# Fitting an antibody Fv to a bacterial transcriptional regulator

The starting design is an antibody Fv that sits across two helical segments and the adjoining loops of a putative transcriptional regulator from Enterobacterales. Every structure and outcome here is predicted, and none comes from measurement.

Target sequence: MDLSEKIKAIRTAEELSQSKFCEIMEMSISTLKKYEGGHAEPGGAVLVKITQHPRFEKYALWLMTGKTSEAAGQISPALSPDGQNEISNRQNGQKAG

Starting design: VH: QITLKESGPTLVKPTQTLTLTCTVSGFSLTEQAVHWIRQPPGKALEWLGVIWYSGNANYNAAFMSRLTITKDNSKNQVVLTMNNMDPVDTATYYCARNLADSSAFAYWGQGTLVTVSS VL: DIQMTQSPSSLSASVGDRVTITCKASQDIDDDLAWYQQKPGKAPKLLIYDATNRATGVPDRFSGSGYGTDFTFTISSLQPEDIATYFCQQFDDFPWTFGQGTKLEIK

In silico complex, binder last:
């Protein structure tokens, strides 16, 4: 439930490798591994980049507050070993991007 | 077909500024990063830096004070600018792109040899 | 900076021989490692990415193994066209760094 766990949940829900996520986030793989392993906490610059990115902005409310708003298009990612929840959108149906 | 090609001067005098252009084809600079790497004659490759899809750049700290990487997305061009050239900067300069799902460099330009000499 | 140390710096072998080149990282880089082939006057060619995966079009005789700090590149049966310099590269942390290379010659 900390920021590091939430970032990993966003990456995995978007089905991104660490390498591809790092390219989008413009960071080294070592930095991302420190976040996802709980060895460092993401700073404000990283959080701003995620919340402002068109691909991830749908998670901004959840990332910062833990809350969602379907009316505002604000969702949480899937968090189980593989599918406790699906991305976003919906349930057994298709996802929208 | 993904291609990259370096162009620019092959001879530069000490203290002058080097400007090299990497022209890309087969992919969009709005979706992929491009890197600059150089190889001094007979020596190991040295990573210089990267320009991201956003236009932000990261640089090798050893070159950061005199190195700038920029791009023009509409012209498919990435530009390396290196100030205050010295004879030790004589090298073949490459631009390169990584694989879609790995940071390993799958695509390289042919390289351009830049000699820094009086 | 992460230092990449290759061994040996040069190697001479016969056609058909098994060739092994090693690369050691100064810190744990997981599998964030690539192997390249470079022939004189040419750009590097990617052979192996993510320590073990063969790039498209690379013959089966080329392979890579390792995880963490110790990595091995193998040519199972050396061919005449394999004369080149081979080097590793880490992409775990900035700056990305390269090994100094192993020059492979055929006797």
């Amino acid at each position: 439930m900390d920021l590091s766990e939430k970032i990993k949940a966003i990456r995995t829900a978007e089905e991104l490798s660490q390498s591809k996520f790092c390219e989008i986030m413009e960071m080294s793989i070592s930095t991302l591994k420190k976040y996802e392993g709980g060895h460092a906490e993401p700073g404000g610059a990283v959080l701003v980049k995620i919340t402002q990115h068109p691909r991830f902005e749908k998670y901004a409310l959840w990332l910062m507050t833990g809350k969602t708003s379907e009316a505002a298009g604000q969702i949480s990612p899937a968090l189980s070993p593989d599918g406790q929840n699906e991305i976003s959108n919906r349930q057994n149906g298709q996802k929208a991007g | 077909q993904i291609t990259l090609k370096e162009s620019g001067p092959t001879l530069v005098k000490p203290t002058q500024t080097l400007t090299l252009t990497c022209t890309v084809s087969g992919f969009s600079l709005t979706e992929q990063a491009v890197h600059w790497i150089r190889q001094p004659p007979g020596k190991a490759l040295e990573w210089l830096g990267v320009i991201w899809y956003s236009g932000n750049a990261n640089y090798n700290a050893a070159f950061m004070s005199r190195l700038t990487i920029t791009k023009d997305n509409s012209k498919n061009q990435v530009v390396l600018t290196m100030n205050n050239m010295d004879p030790v900067d004589t090298a073949t300069y490459y631009c390169a792109r990584n694989l879609a799902d790995s940071s390993a460099f799958a695509y390289w330009g042919q390289g351009t040899l830049v000699t820094v000499s009086s | 900076d992460i230092q990449m140390t290759q061994s040996p710096s040069s190697l001479s072998a016969s056609v058909g021989d098994r060739v092994t080149i090693t690369c050691k990282a100064s810190q744990d880089i997981d599998d964030d490692l690539a192997w390249y082939q470079q022939k004189p006057g040419k750009a590097p060619k990617l052979l192996i990415y993510d320590a073990t995966n063969r790039a498209t079009g690379v013959p089966d005789r080329f392979s890579g193994s390792g995880y963490g700090t110790d990595f091995t590149f193998t040519i199972s049966s050396l061919q005449p066209e394999d004369i080149a310099t081979y080097f590793c590269q880490q992409f775990d942390d900035f700056p990305w760094t390269f090994g100094q290379g192993t020059k492979l010659e055929i006797k």

Numbering runs sequentially along each chain. The heavy chain surrounds the target's acidic E23 and E26: its W52 rests against both, A33 and N98 hydrogen-bond to E23, and S54 and N56 do the same with E26. Light-chain F91 and F94 cover the target's M27 to I29, while light-chain D30, D32 and D92 form salt bridges with target K33.

## Candidate 1: heavy-chain N56D and S103D

Heavy-chain N56, in CDR-H2, lies against target E26 and hydrogen-bonds to it. Heavy-chain S103, in CDR-H3, hydrogen-bonds to target S19. With both swapped for aspartate, predicted binding is far weaker than for the starting design, and no reliable pose emerges. Repulsion from the target's glutamates is plausible, though neither swap can be blamed alone.

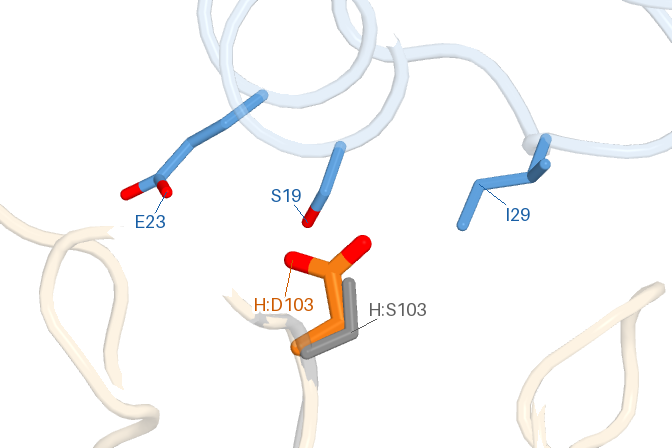
Heavy-chain S103D overlaid on the earlier pose, with the old side chain gray, the new one orange and target S19, E23 and I29 blue. In every panel, a dashed line is a polar contact in that particular model; the text counts only contacts that most of the models share.

## Candidate 2: heavy-chain D101H

Histidine replaces heavy-chain D101, a CDR-H3 residue that only grazes target S17, S19 and K20. The modelled interface deteriorates sharply, leaving the Fv without a settled position. Such faint contacts hardly explain the loss, although the aspartate's charge may complement K20.

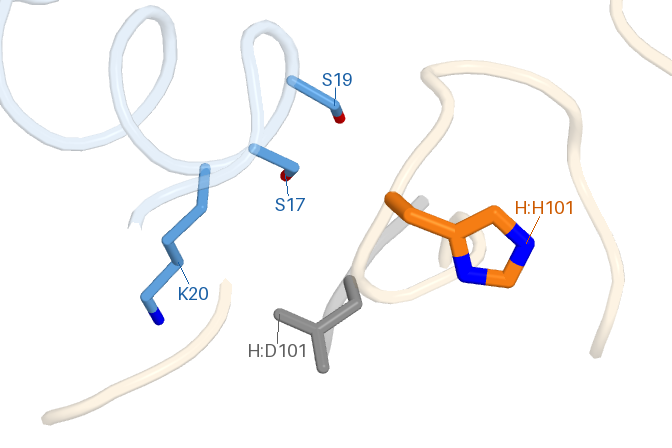
Heavy-chain D101H beside target S17, S19 and K20.

## Candidate 3: light-chain F94T

Light-chain F94, in CDR-L3, lays its ring against the target loop at M27 and S28. A swap to threonine is predicted to diminish binding greatly. The complex cannot be modelled with confidence, perhaps because a small, partly polar side chain cannot replace the ring's broad nonpolar surface.

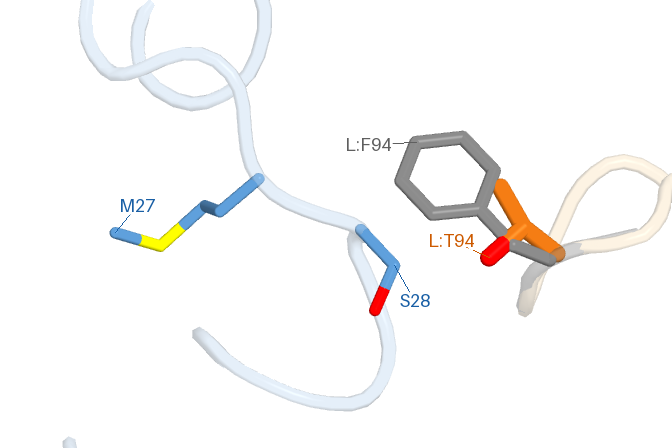
Light-chain F94T superimposed on the earlier pose, with target M27 and S28.

## Candidate 4: heavy-chain S102L

In CDR-H3, heavy-chain S102 makes only glancing contact with target S19. With leucine here, the candidate is predicted to bind far worse, and the starting design remains the best so far. No dependable pose shows why, but the loop may lack room for a bulky side chain.

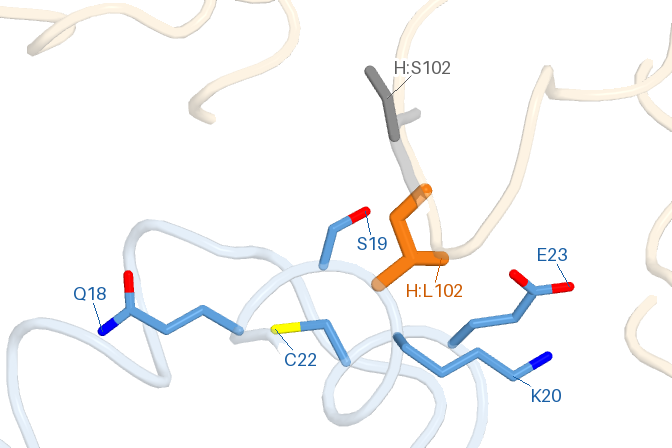
Heavy-chain S102L overlaid on the earlier pose, near target Q18, S19, K20, C22 and E23.

## Candidate 5: light-chain D92S

Light-chain D92, in CDR-L3, forms a salt bridge with target K33, and its backbone hydrogen-bonds to that of target S30. When it becomes serine, predicted binding is stronger, making this the best design so far. Serine gives up the salt bridge, keeps the backbone pairing and adds further hydrogen bonding to S30. With other aspartates already around K33, a closer fit to S30 may be worth more than the charge.

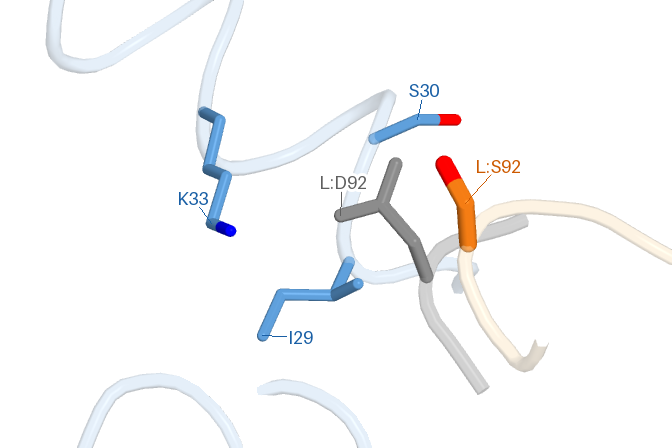
Light-chain D92S with target I29, S30 and K33.

## Candidate 6: heavy-chain D101F

With light-chain D92S carried forward, heavy-chain D101 rests on target S17 and hydrogen-bonds to it. Swapping it for phenylalanine is predicted to diminish binding severely, and the pose becomes uncertain. Both histidine and phenylalanine put a ring in place of a small acid, so lost charge, added bulk or both could be responsible.

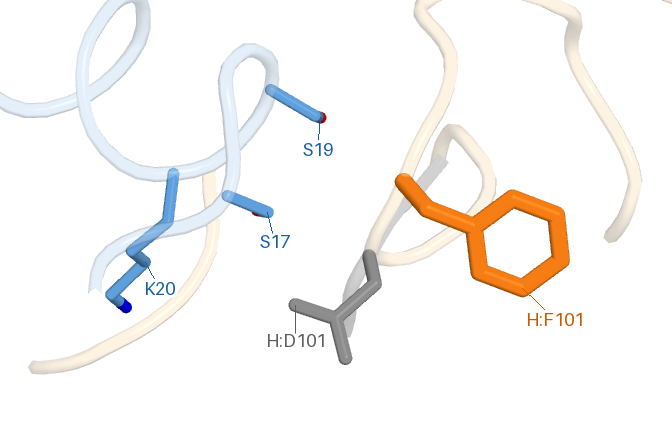
Heavy-chain D101F beside target S17, S19 and K20.

## Candidate 7: heavy-chain S54D

Aspartate replaces heavy-chain S54, a CDR-H2 residue that hydrogen-bonds to target E26. Predicted binding is much weaker, with no trustworthy placement of the Fv. The likely reason is that a hydroxyl can donate a hydrogen bond to glutamate, whereas a carboxylate repels it.

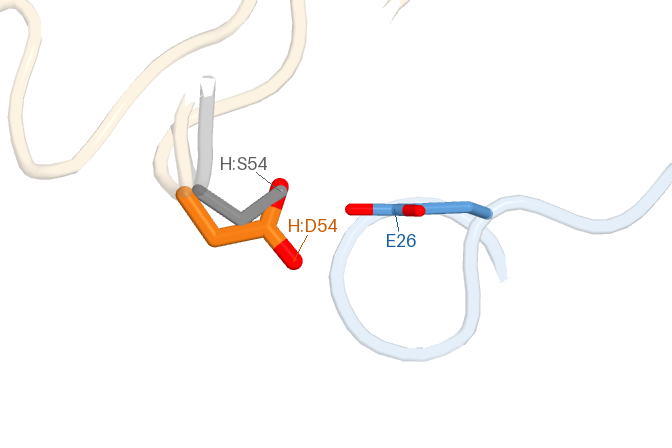
Heavy-chain S54D superimposed on the earlier pose, next to target E26.

## Candidate 8: light-chain D30R

Light-chain D30, in CDR-L1, forms a salt bridge with target K33. On swapping it for arginine, the modelled interface deteriorates greatly. No clear pose remains, but reversing the charge presumably turns attraction to the lysine into repulsion.

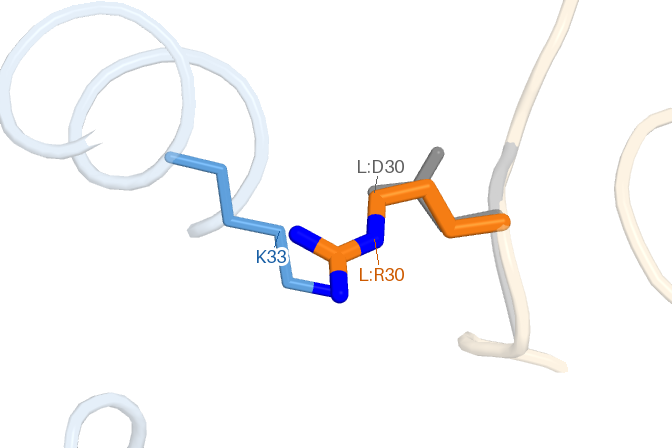
Light-chain D30R overlaid on the earlier pose, next to target K33.

## Candidate 9: light-chain D32A

Also in CDR-L1, light-chain D32 leans on target I29 and pairs with the charge of K33. The alanine variant is predicted to bind worse than the best design so far.

Alanine makes no lasting contact with the target. Light-chain F91 and D93 gain packing against target I29 and S30, respectively. However, heavy-chain E31 loses a backbone hydrogen bond to target K20, and heavy-chain N56 and D101 lose packing against target E26 and S17. The aspartate may therefore help seat the whole Fv.

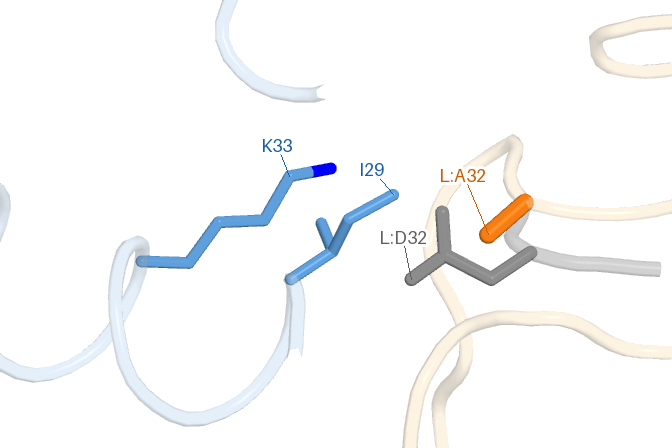
Light-chain D32A with target I29 and K33.

## Candidate 10: heavy-chain Y53L and light-chain D31N

Heavy-chain Y53, in CDR-H2, touches target I24 and hydrogen-bonds to target H53. Light-chain D31, in CDR-L1, has a salt bridge to target K33. Swapping them for leucine and asparagine, respectively, is predicted to boost binding greatly, and both join D92S in the best design so far.

The leucine settles against target E23, the asparagine hydrogen-bonds to K33, and light-chain D30 gains packing against that lysine. Leucine may suit the nonpolar stem of E23, while a neutral amide may ease the crowding of negative charge in CDR-L1. Their contributions cannot be separated.

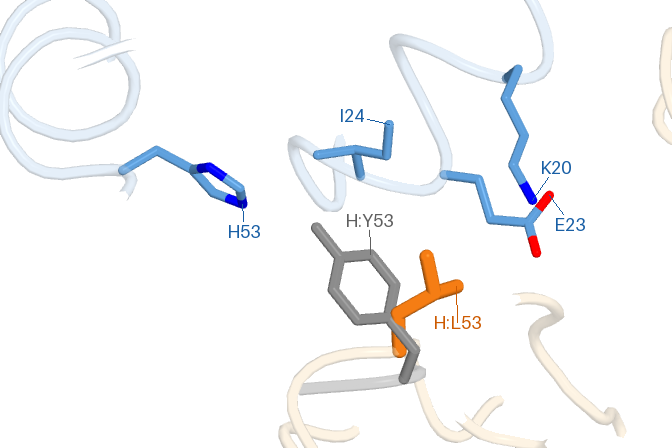
Heavy-chain Y53L among target K20, E23, I24 and H53.

## Candidate 11: heavy-chain S103T

Threonine replaces heavy-chain S103, which hydrogen-bonds to target S19. Predicted binding is essentially unchanged, and serine stays. Threonine preserves the hydroxyl and the same bonding, and its extra methyl group seems to fit without adding anything.

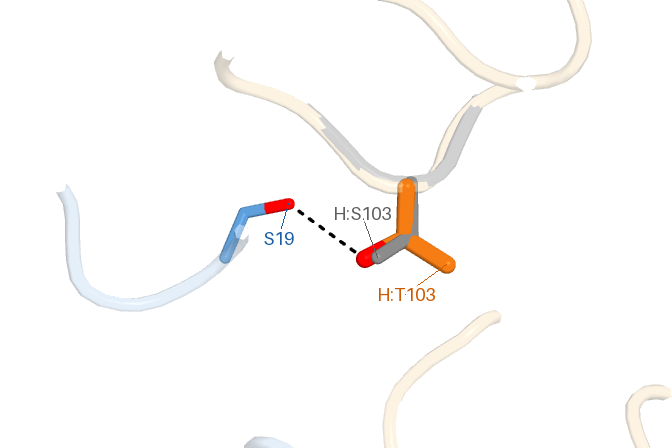
Heavy-chain S103T beside target S19.

## Candidate 12: heavy-chain Q32Y

Heavy-chain Q32, in CDR-H1, just brushes target K20 and E23. With tyrosine in its place, the modelled interface improves, and this becomes the best design so far. Tyrosine touches the same residues just as lightly, so the contacts do not explain the gain. The ring might help support the loop's shape.

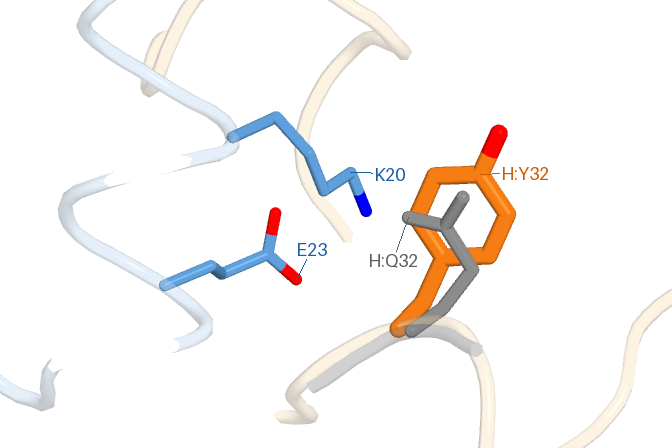
Heavy-chain Q32Y near target K20 and E23.

## Candidate 13: light-chain D32P

Light-chain D32, still against target I29 and salt-bridged to K33, is swapped for proline. This candidate is predicted to bind far worse. Proline keeps the I29 contact but lacks the salt bridge, and packing is lost between heavy-chain A33 and target E23 and between light-chain D30 and target K33. As with alanine, the missing charge is a likely cause, and proline may also distort the loop.

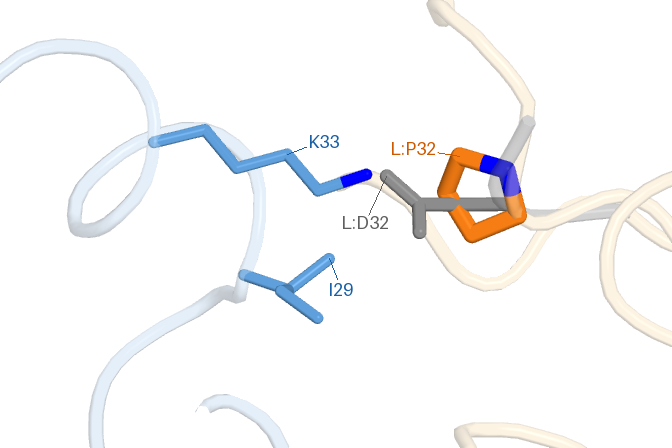
Light-chain D32P with target I29 and K33.

## Candidate 14: heavy-chain S103M

Heavy-chain S103, the hydrogen-bonding partner of target S19, becomes methionine. The candidate is predicted to bind about as well as the best design so far, which keeps its serine. Methionine lies along target S19, C22 and E23, and heavy-chain D101 gains a backbone hydrogen bond to S19. These contacts appear to offset the loss of serine's bonds.

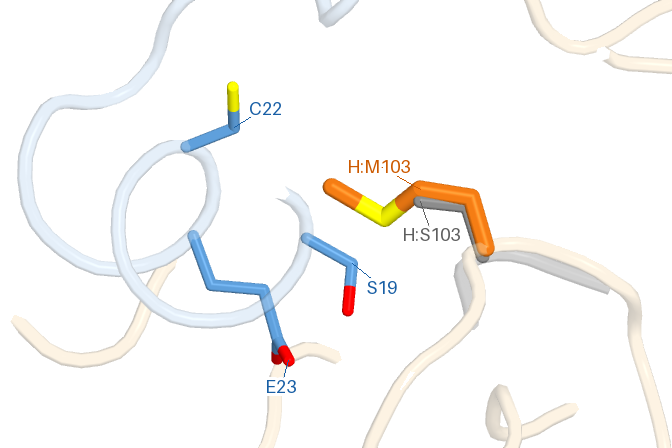
Heavy-chain S103M alongside target S19, C22 and E23.

## Candidate 15: light-chain D30R and S92R

Light-chain D30 rests against target K33 in a salt bridge, and light-chain S92 hydrogen-bonds to target S30. With arginine at both positions, predicted binding is far weaker and no convincing pose is found. Positive charge near K33 is probably unfavorable. D30R alone has a similar effect in candidate 8, so the role of S92R is unresolved.

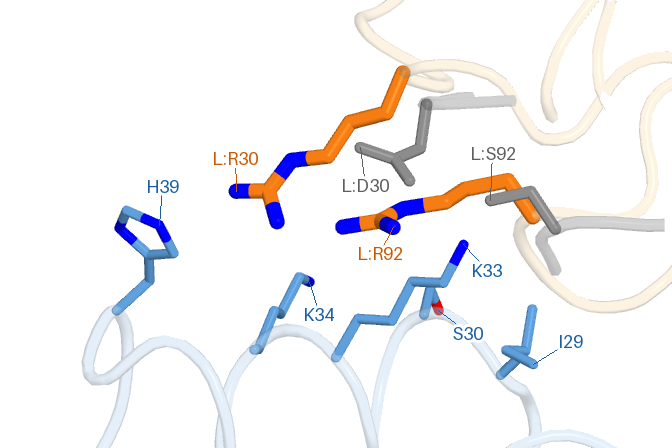
Light-chain S92R and D30R with target I29, S30, K33, K34 and H39.

## The final design and the target's preferences

The best design overall is candidate 12, carrying heavy-chain Q32Y and Y53L with light-chain D31N and D92S. It is predicted to bind far better than the starting design, and its interface is modelled with confidence.

Final design: VH: QITLKESGPTLVKPTQTLTLTCTVSGFSLTEYAVHWIRQPPGKALEWLGVIWLSGNANYNAAFMSRLTITKDNSKNQVVLTMNNMDPVDTATYYCARNLADSSAFAYWGQGTLVTVSS VL: DIQMTQSPSSLSASVGDRVTITCKASQDIDNDLAWYQQKPGKAPKLLIYDATNRATGVPDRFSGSGYGTDFTFTISSLQPEDIATYFCQQFSDFPWTFGQGTKLEIK

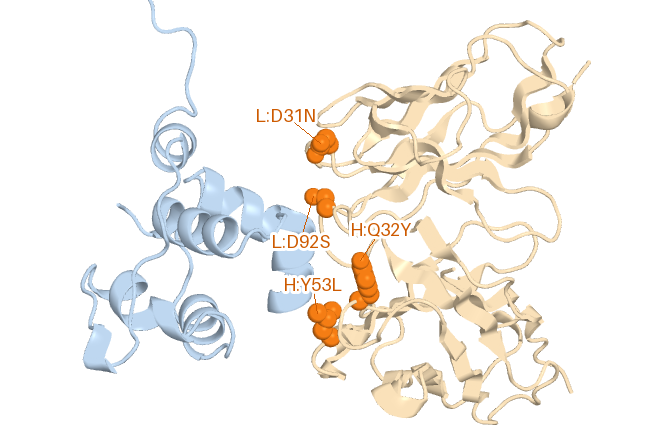
The whole final complex, with the target pale blue, the binder pale orange and side chains that differ from the start as orange spheres.

Around target E23 and E26, the predictions favor neutral hydrogen-bond donors, as at heavy-chain S54, N56 and N98, alongside packing from W52 and L53. Near target S17 to K20, they favor a small acid at heavy-chain 101 and serine over leucine at 102. Heavy-chain 103 accepts serine, threonine or methionine, and tyrosine is preferred to glutamine at heavy-chain 32.

On the light chain, the predictions favor an aromatic ring at 94 against target M27 and S28, serine at 92 beside target S30, and aspartates at 30 and 32 facing target K33. Light-chain N31 and heavy-chain L53 are supported only as a pair.

The swaps to avoid, on these predictions, place an acid beside target E26 or a positive charge beside target K33, remove the acid at light-chain 32, shrink light-chain F94, or add bulk at heavy-chain 101 and 102.